# Editing a minibinder against a C40 family peptidase

A loop tryptophan, with its broad aromatic ring and hydrogen-bonding nitrogen, is the most distinctive residue of this site on a C40 family peptidase from Mycobacteriales. The binder is a helical protein of 93 residues. All structures and outcomes here are model predictions, untested by experiment.

Target sequence: MTRAAATVEPPPPPAPVQASAPPPEPTPAAGSPVGAAAVAAAKSQLGTPYVWGGAAPGGFDCSGLTSWAYRQAGLEIPRVAADQTVGRQVSYQELQPGDLVLWSGHAAMYAGDGMIIEAGSPVQMNPVRTENLGMTFRGFWRPTG

Starting binder: SKEEVKQKILKVIKQVYSPKEAERIFNTFYSGAKAGDLLPMYMLTDEFFDEYYLEQKRKHPGKSVEELEAEAEKAAREALDLMEEQVELIEAQ

This is the structural model for those sequences.
């Protein structure tokens, strides 16, 4: 068995995974400076309350957090989650800090180390996932390309 | 009543969802609210916003993003207000 052939799964399965190993982490890689800066900006807002329609410190909704964070990093991405499928779609194994994790109604940002940061209630970090309340998963997206 | 508000919620979200999907969305919201967890309410309202936005964008490709956002926000606000009314009825028990 080679390291290149280590049978890590693609993105975490949507189906229940009973007692099985946790989803394999993405391959570690240095992200872009913009992506890293966006993650740092989002992390500075940990604990901020969820506010429907919020897009600034003091209160965020999902895509308000991601768009605000990228603006702090010098890159404009759309405010509406439905439009945040921008740049390049990446695989789970390619995830780098700053990549967006998108659903039909939710947006999160990959923070590295198998974690996302998201405007839950409050802004918080959770393990990366592809299931979210039955929403359609729209993929992983790298705004910087 | 809770049933009347449920039917109003379903009517609003059926603008973009099938009856089966609208029922699933309501039940997910309602289960969360019964347990004191309102995050599903906000996230599912965001899903409705997105689907409404995308449907209007498809039907009216000449509308600006700002106009589409305002229209989707108005529709989603109606759904959210009704869901919050439902939460109040749940909490009054």
């Amino acid at each position: 068995m080679t390291r290149a052939a280590a049978t890590v799964e693609p993105p975490p399965p949507p189906a229940p995974v009973q007692a099985s190993a946790p989803p394999p982490e993405p391959t570690p890689a240095a992200g872009s400076p913009v992506g890293a800066a966006a993650v740092a900006a989002a992390k500075s807002q940990l604990g901020t309350p969820y506010v429907w329609g919020g897009a600034a410190p003091g209160g965020f909704d999902c895509s308000g957090l991601t768009s605000w964070a990228y603006r702090q990093a010098g890159l404009e991405i759309p405010r509406v989650a439905a439009d945040q499928t921008v740049g390049r779609q990446v695989s789970y194994q390619e995830l780098q800090p700053g990549d967006l994790v998108l659903w039909s109604g939710h947006a999160a940002m990959y923070a590295g180390d198998g974690m996302i940061i998201e405007a839950g209630s409050p802004v918080q970090m959770n393990p990366v996932r592809t299931e979210n309340l039955g929403m359609t998963f729209r993929g992983f997206w790298r705004p910087t390309g | 009543s809770k049933e009347e508000v449920k039917q109003k919620i379903l009517k609003v979200i059926k603008q973009v969802y099938s009856p089966k999907e609208a029922e699933r969305i309501f039940n997910t919201f309602y289960s969360g609210a019964k347990a004191g967890d309102l995050l599903p309410m906000y996230m599912l309202t965001d899903e409705f916003f997105d689907e409404y936005y995308l449907e209007q964008k498809r039907k009216h490709p000449g509308k600006s993003v700002e106009e589409l956002e305002a229209e989707a926000e108005k529709a989603a606000r109606e759904a959210l207000d009704l869901m919050e009314e439902q939460v109040e009825l749940i909490e009054a028990q």

Binder helix 3 supplies most of the starting interface, running past target Y50, W52, V80 to D83 and S104 to H106. Helix 4 also covers W52, and helix 2 reaches target L133. Each variant is made from the incumbent, the best design so far, and compared with it. Edits always refer to binder positions.

## R24K+R77I

Problem: What follows when arginines in helices 2 and 4 become lysine and isoleucine?

Solution: R24K+R77I ranks worse and is dropped. Binder R24 hydrogen-bonds to the backbone of target L133 and rests against G134, whereas the shorter lysine finds no lasting partner. I77 still lies against target W52. The lost backbone bond is a plausible cause, but the two edits are not separated.

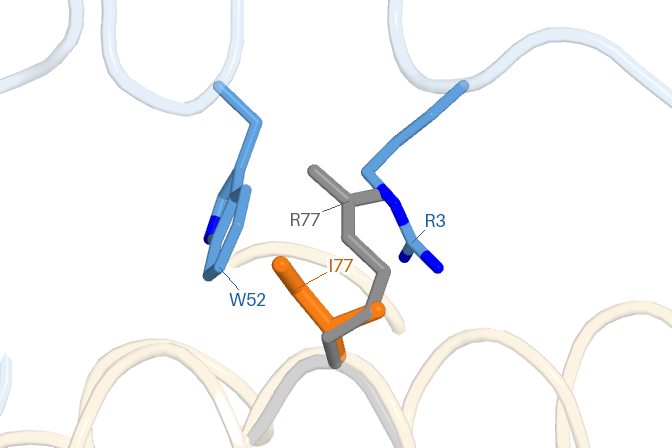
R77I near target R3 and W52, with the old binder overlaid on the new pose, the old side chain gray, the new one orange and target residues blue. These views use one predicted model apiece and draw its polar contacts as dashes; a bond that most other predictions lack is treated as absent in the text.

## D46N

Problem: How does an amide compare with an acid at position 46 of helix 3?

Solution: The predicted effect of D46N is positive, and it joins the incumbent. Both side chains hydrogen-bond to target Y50 and W52, but aspartate puts its negative charge near target D61. Asparagine keeps the bonds, adds contact with target G105 and probably helps by removing that repulsion.

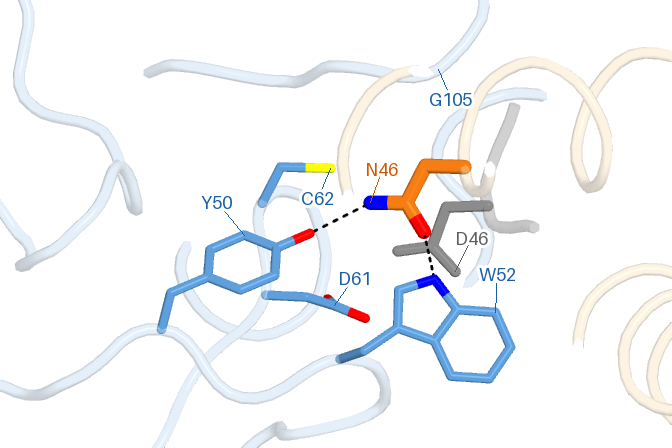
D46N among target Y50, W52, D61, C62 and G105.

## T45K

Problem: What does a long, charged lysine do in place of a helix 3 threonine?

Solution: T45K ranks worse, so threonine stays. Binder T45 sits against target W52, while lysine meets target M1 instead. The binder shifts, and its L39 and Y42 both lose touch with target Y50. New contacts elsewhere apparently fail to compensate, suggesting that a compact side chain fits better beside the tryptophan.

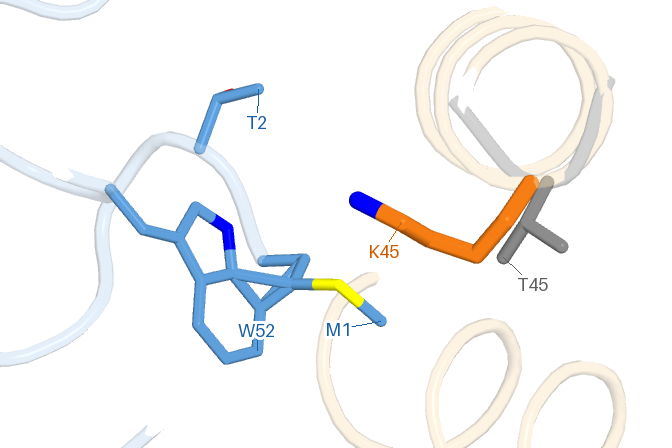
T45K near target M1, T2 and W52, with the old binder overlaid on the new pose.

## I13L+M43E

Problem: How does the design fare with leucine in helix 1 and glutamate replacing a helix 3 methionine?

Solution: I13L+M43E ranks better, and both edits are carried forward. Binder E43 keeps methionine's contacts with target H106 and L133 and adds a hydrogen bond to N132. Binder L44 also settles against L133. Position 13 has no stable contact before or after, so glutamate's polar tip is the likelier contributor, though it is not tested alone.

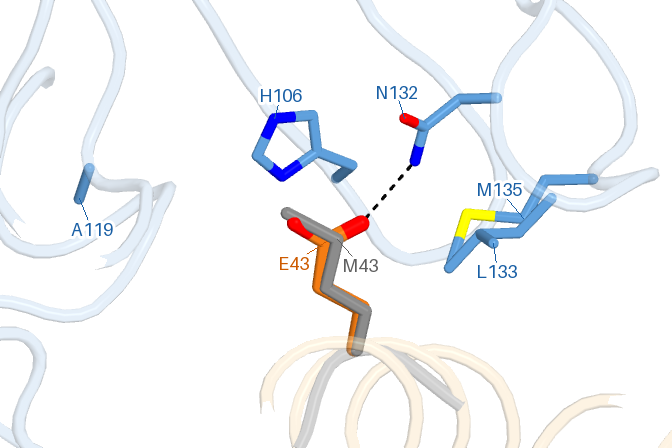
M43E beside target H106, N132, L133 and M135.

## P40V+E43H

Problem: What happens when helix 3 trades a proline for valine and its glutamate for histidine?

Solution: P40V+E43H has a strongly negative predicted effect and is discarded. Valine touches target L133 as proline does. Histidine keeps glutamate's partners, including the bond to target N132, and adds M135. These contacts hardly explain so large a drop; the lost charge or an altered backbone preference might be responsible.

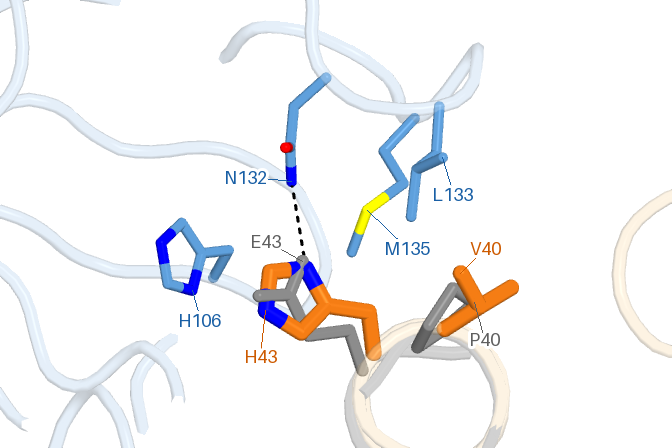
P40V+E43H with target H106, N132, L133 and M135.

## F49M+R77Y

Problem: What comes of removing an aromatic ring from helix 3 and adding one to helix 4?

Solution: F49M+R77Y ranks far worse, and the incumbent stands. Binder F49 rests on target V80, but methionine leaves it and only grazes W52. Binder Y53 loses V80 too, while Y77 retains arginine's contact with W52. Poorer hydrophobic packing around position 49 may be the cost, although either edit could contribute.

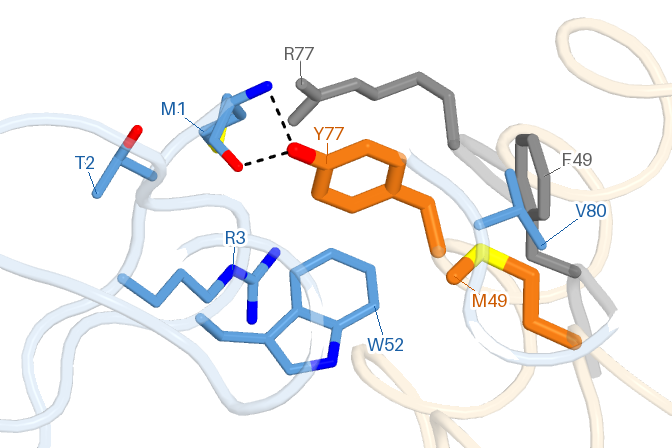
F49M+R77Y near target R3, W52 and V80.

## E43L+A70K

Problem: How does leucine at position 43 perform alongside a new lysine in helix 4?

Solution: The predicted effect of E43L+A70K is negative, so neither is kept. Leucine contacts target Y50, H106 and L133 but cannot hydrogen-bond to N132, and binder L44 loses L133. Position 70 stays off the interface. The result suggests that hydrophobic contact alone does not replace glutamate.

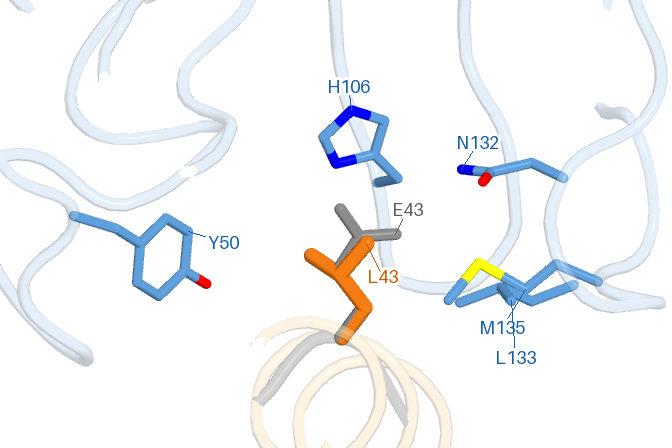
E43L among target Y50, H106, N132 and L133.

## R24K+D50L

Problem: What if lysine at position 24 accompanies leucine in place of a helix 3 aspartate?

Solution: R24K+D50L ranks far worse and is rejected. Binder D50 hydrogen-bonds to the backbone of target A82 and G105 and forms a salt bridge with R138; leucine merely leans on A82. K24 again gives up the bond to target L133. Losing polar contacts in two places probably explains the drop, with each edit's share unknown.

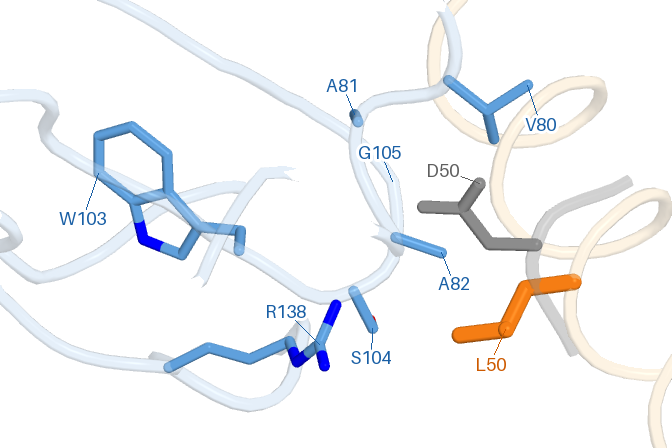
D50L beside target A82, S104, G105 and R138.

## G32A

Problem: Does adding a methyl group to a helix 2 glycine change the ranking?

Solution: G32A ranks about the same and is not adopted. Neither residue makes a lasting contact with the target. Alanine generally favors helices more than glycine does, but no benefit shows here.

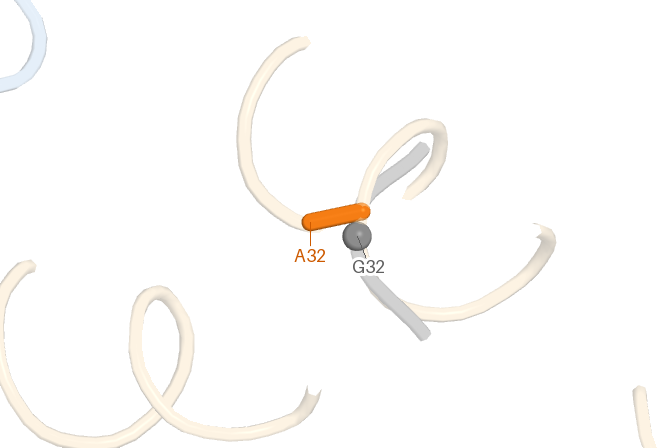
G32A, with no target residue close enough to draw.

## E43L+E69I

Problem: What results when glutamates in helices 3 and 4 both turn hydrophobic?

Solution: E43L+E69I ranks worse, and both glutamates remain. I69 keeps the contact with target V80. L43 stays against target H106 and L133 but again lacks the N132 bond, while binder D50 loses its bonds to the target backbone. The recurring drop with E43L points toward position 43.

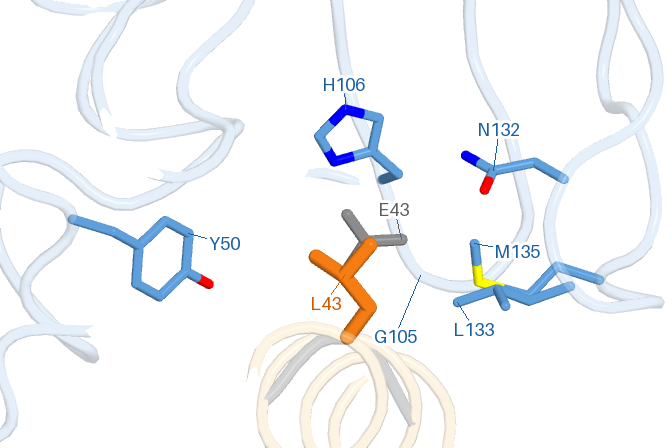
E43L near target H106, N132 and L133, with the old binder overlaid on the new pose.

## L54I+R77Q

Problem: How do isoleucine at position 54 of helix 3 and glutamine at 77 of helix 4 fare together?

Solution: For L54I+R77Q the predicted effect is negative, and the pair is set aside. Isoleucine preserves leucine's contact with target A82. Glutamine, shorter than arginine, only brushes target W52, and binder N46 loses its hydrogen bond to that ring. A looser fit around the tryptophan is a reasonable inference, though L54I is not ruled out.

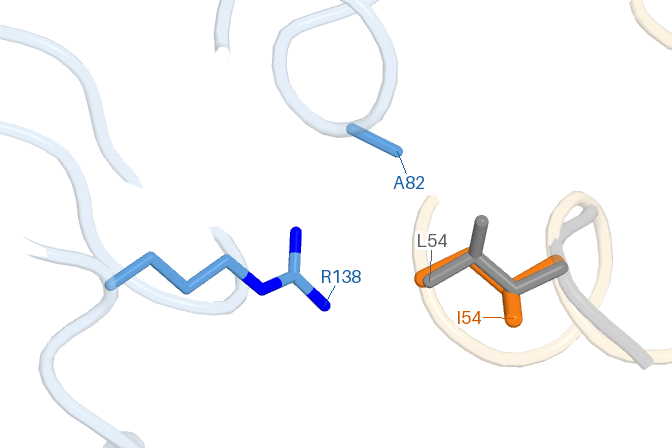
L54I beside target A82 and R138.

## F49L

Problem: What does leucine do in place of the phenylalanine at position 49?

Solution: The predicted effect of F49L is neutral, so F49 stays. The side chain exchanges contact with target V80 for contact with W52. An aromatic ring thus seems dispensable here, perhaps because leucine still packs properly where methionine scarcely touches.

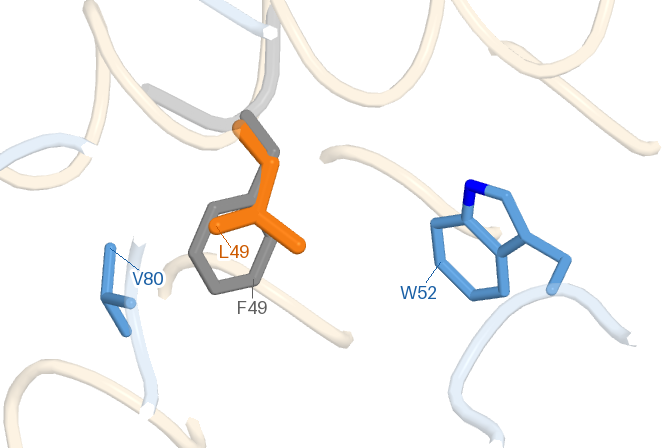
F49L with target W52 and V80.

## L68I+A75P

Problem: How does the design respond to an isoleucine and a proline within helix 4?

Solution: L68I+A75P leaves the ranking essentially unchanged and is not kept. Neither position engages the target before or after. Proline often disrupts helices, and binder D50 loses its bonds to the target backbone, so the absence of a penalty is unexplained.

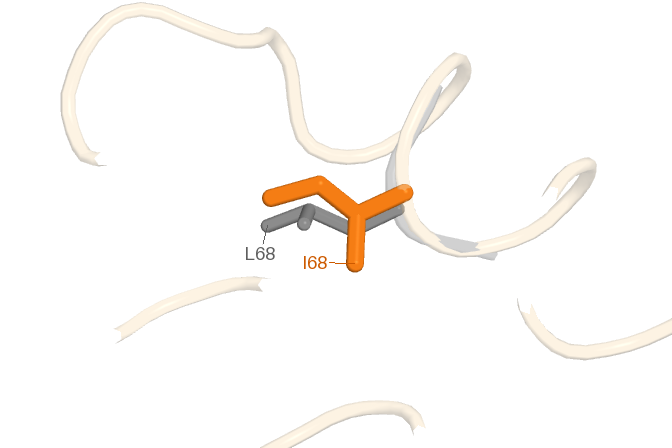
L68I, with no target residue within drawing range.

## Q15K+Y17L

Problem: What is the effect of lysine in helix 1 together with leucine in the following loop?

Solution: Q15K+Y17L ranks better and becomes the incumbent. Neither position has a stable target contact in either design. Elsewhere, binder R24 gains contact with target G134, E51 takes over from E47 in bonding to target S104, and D50 loses some contacts. These shifts offer no clear explanation; an indirect effect through the binder's fold is possible.

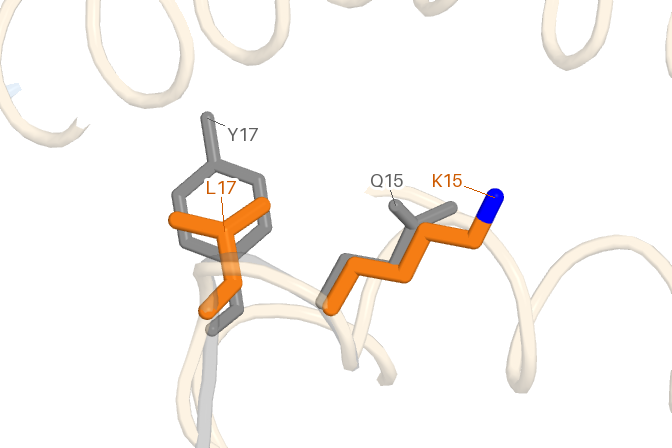
Q15K+Y17L, with the old binder overlaid on the new pose and no target residue near enough to draw.

## R77Y

Problem: How does tyrosine at position 77 of helix 4 fare on its own?

Solution: R77Y ranks level with the incumbent, which keeps arginine. Tyrosine gives up a hydrogen bond to the backbone of target A4 but still covers W52, which appears sufficient. This casts suspicion on F49M in the earlier pair, although the incumbent has changed since.

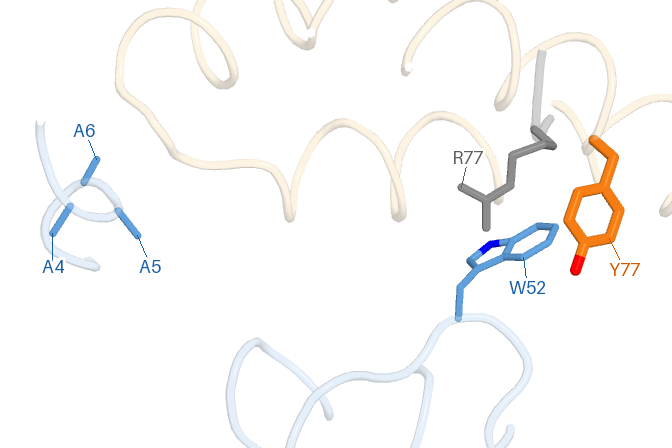
R77Y near target A4, A5, A6 and W52.

## E69I

Problem: What happens when isoleucine at position 69 of helix 4 is the only edit?

Solution: E69I has a negligible predicted effect and is left out. Contact with target M1 disappears, while contact with V80 persists. This tolerance strengthens the inference that E43L accounts for the drop in E43L+E69I.

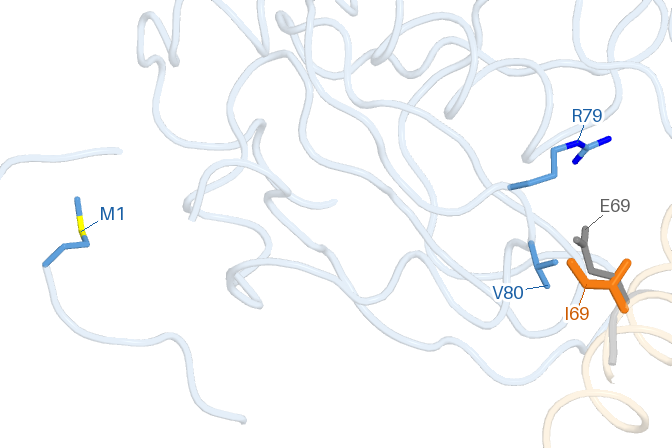
E69I beside target M1, R79 and V80.

## N46D

Problem: With the other accepted edits in place, what does restoring aspartate at position 46 do?

Solution: N46D ranks worse, so asparagine is retained. Aspartate still bonds to target Y50 and W52 and touches G105, but it loses a hydrogen bond to target R3 and returns negative charge to the vicinity of D61. Single edits in both directions favor the amide, consistent with charge repulsion.

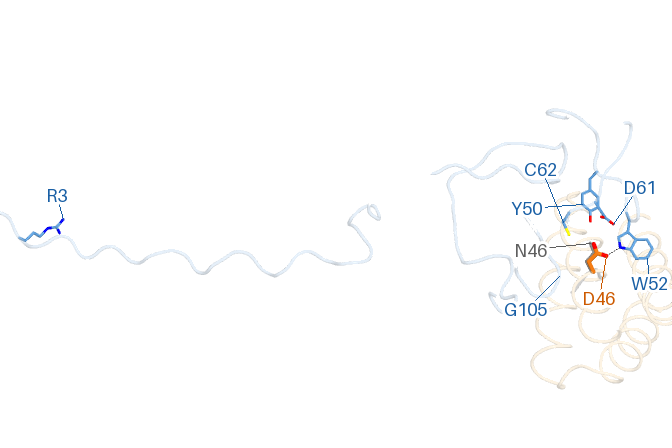
N46D among target R3, Y50, W52, D61 and G105.

## I13L+Q15K+Y17L+M43E+D46N

The best design overall carries these five edits. It ranks far better than the start, and its interface is predicted with confidence.

Final binder: SKEEVKQKILKVLKKVLSPKEAERIFNTFYSGAKAGDLLPMYELTNEFFDEYYLEQKRKHPGKSVEELEAEAEKAAREALDLMEEQVELIEAQ

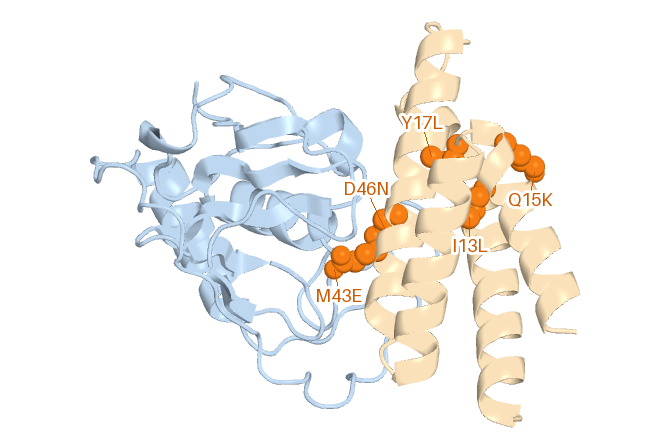
The final complex, with the target pale blue, the binder pale orange and side chains that differ from the start as orange spheres.

## What this target wants from a binder

The predictions favor a helix that combines packing with well-placed polar groups. The clearest preference is a neutral amide at binder position 46, bonding to target Y50 and W52 without bringing negative charge near D61. Paired edits also support glutamate at 43, against target H106, L133 and N132; aspartate at 50, beside target A82 and G105; and arginine at 24, reaching the L133 backbone.

Around target W52, the models favor compact threonine at binder position 45 and a large side chain, arginine or tyrosine, at 77. Phenylalanine or leucine serves at 49. Binder L39, Y42, A76 and L80 complete the packing around target Y50 and W52, and binder Y53 and K57 engage target D83, though none of these is varied.

The predictions argue against an acid at 46 and lysine at 45. Less certainly, because the edits come in pairs, they disfavor lysine at 24, leucine or histidine at 43, methionine at 49, leucine at 50 and glutamine at 77.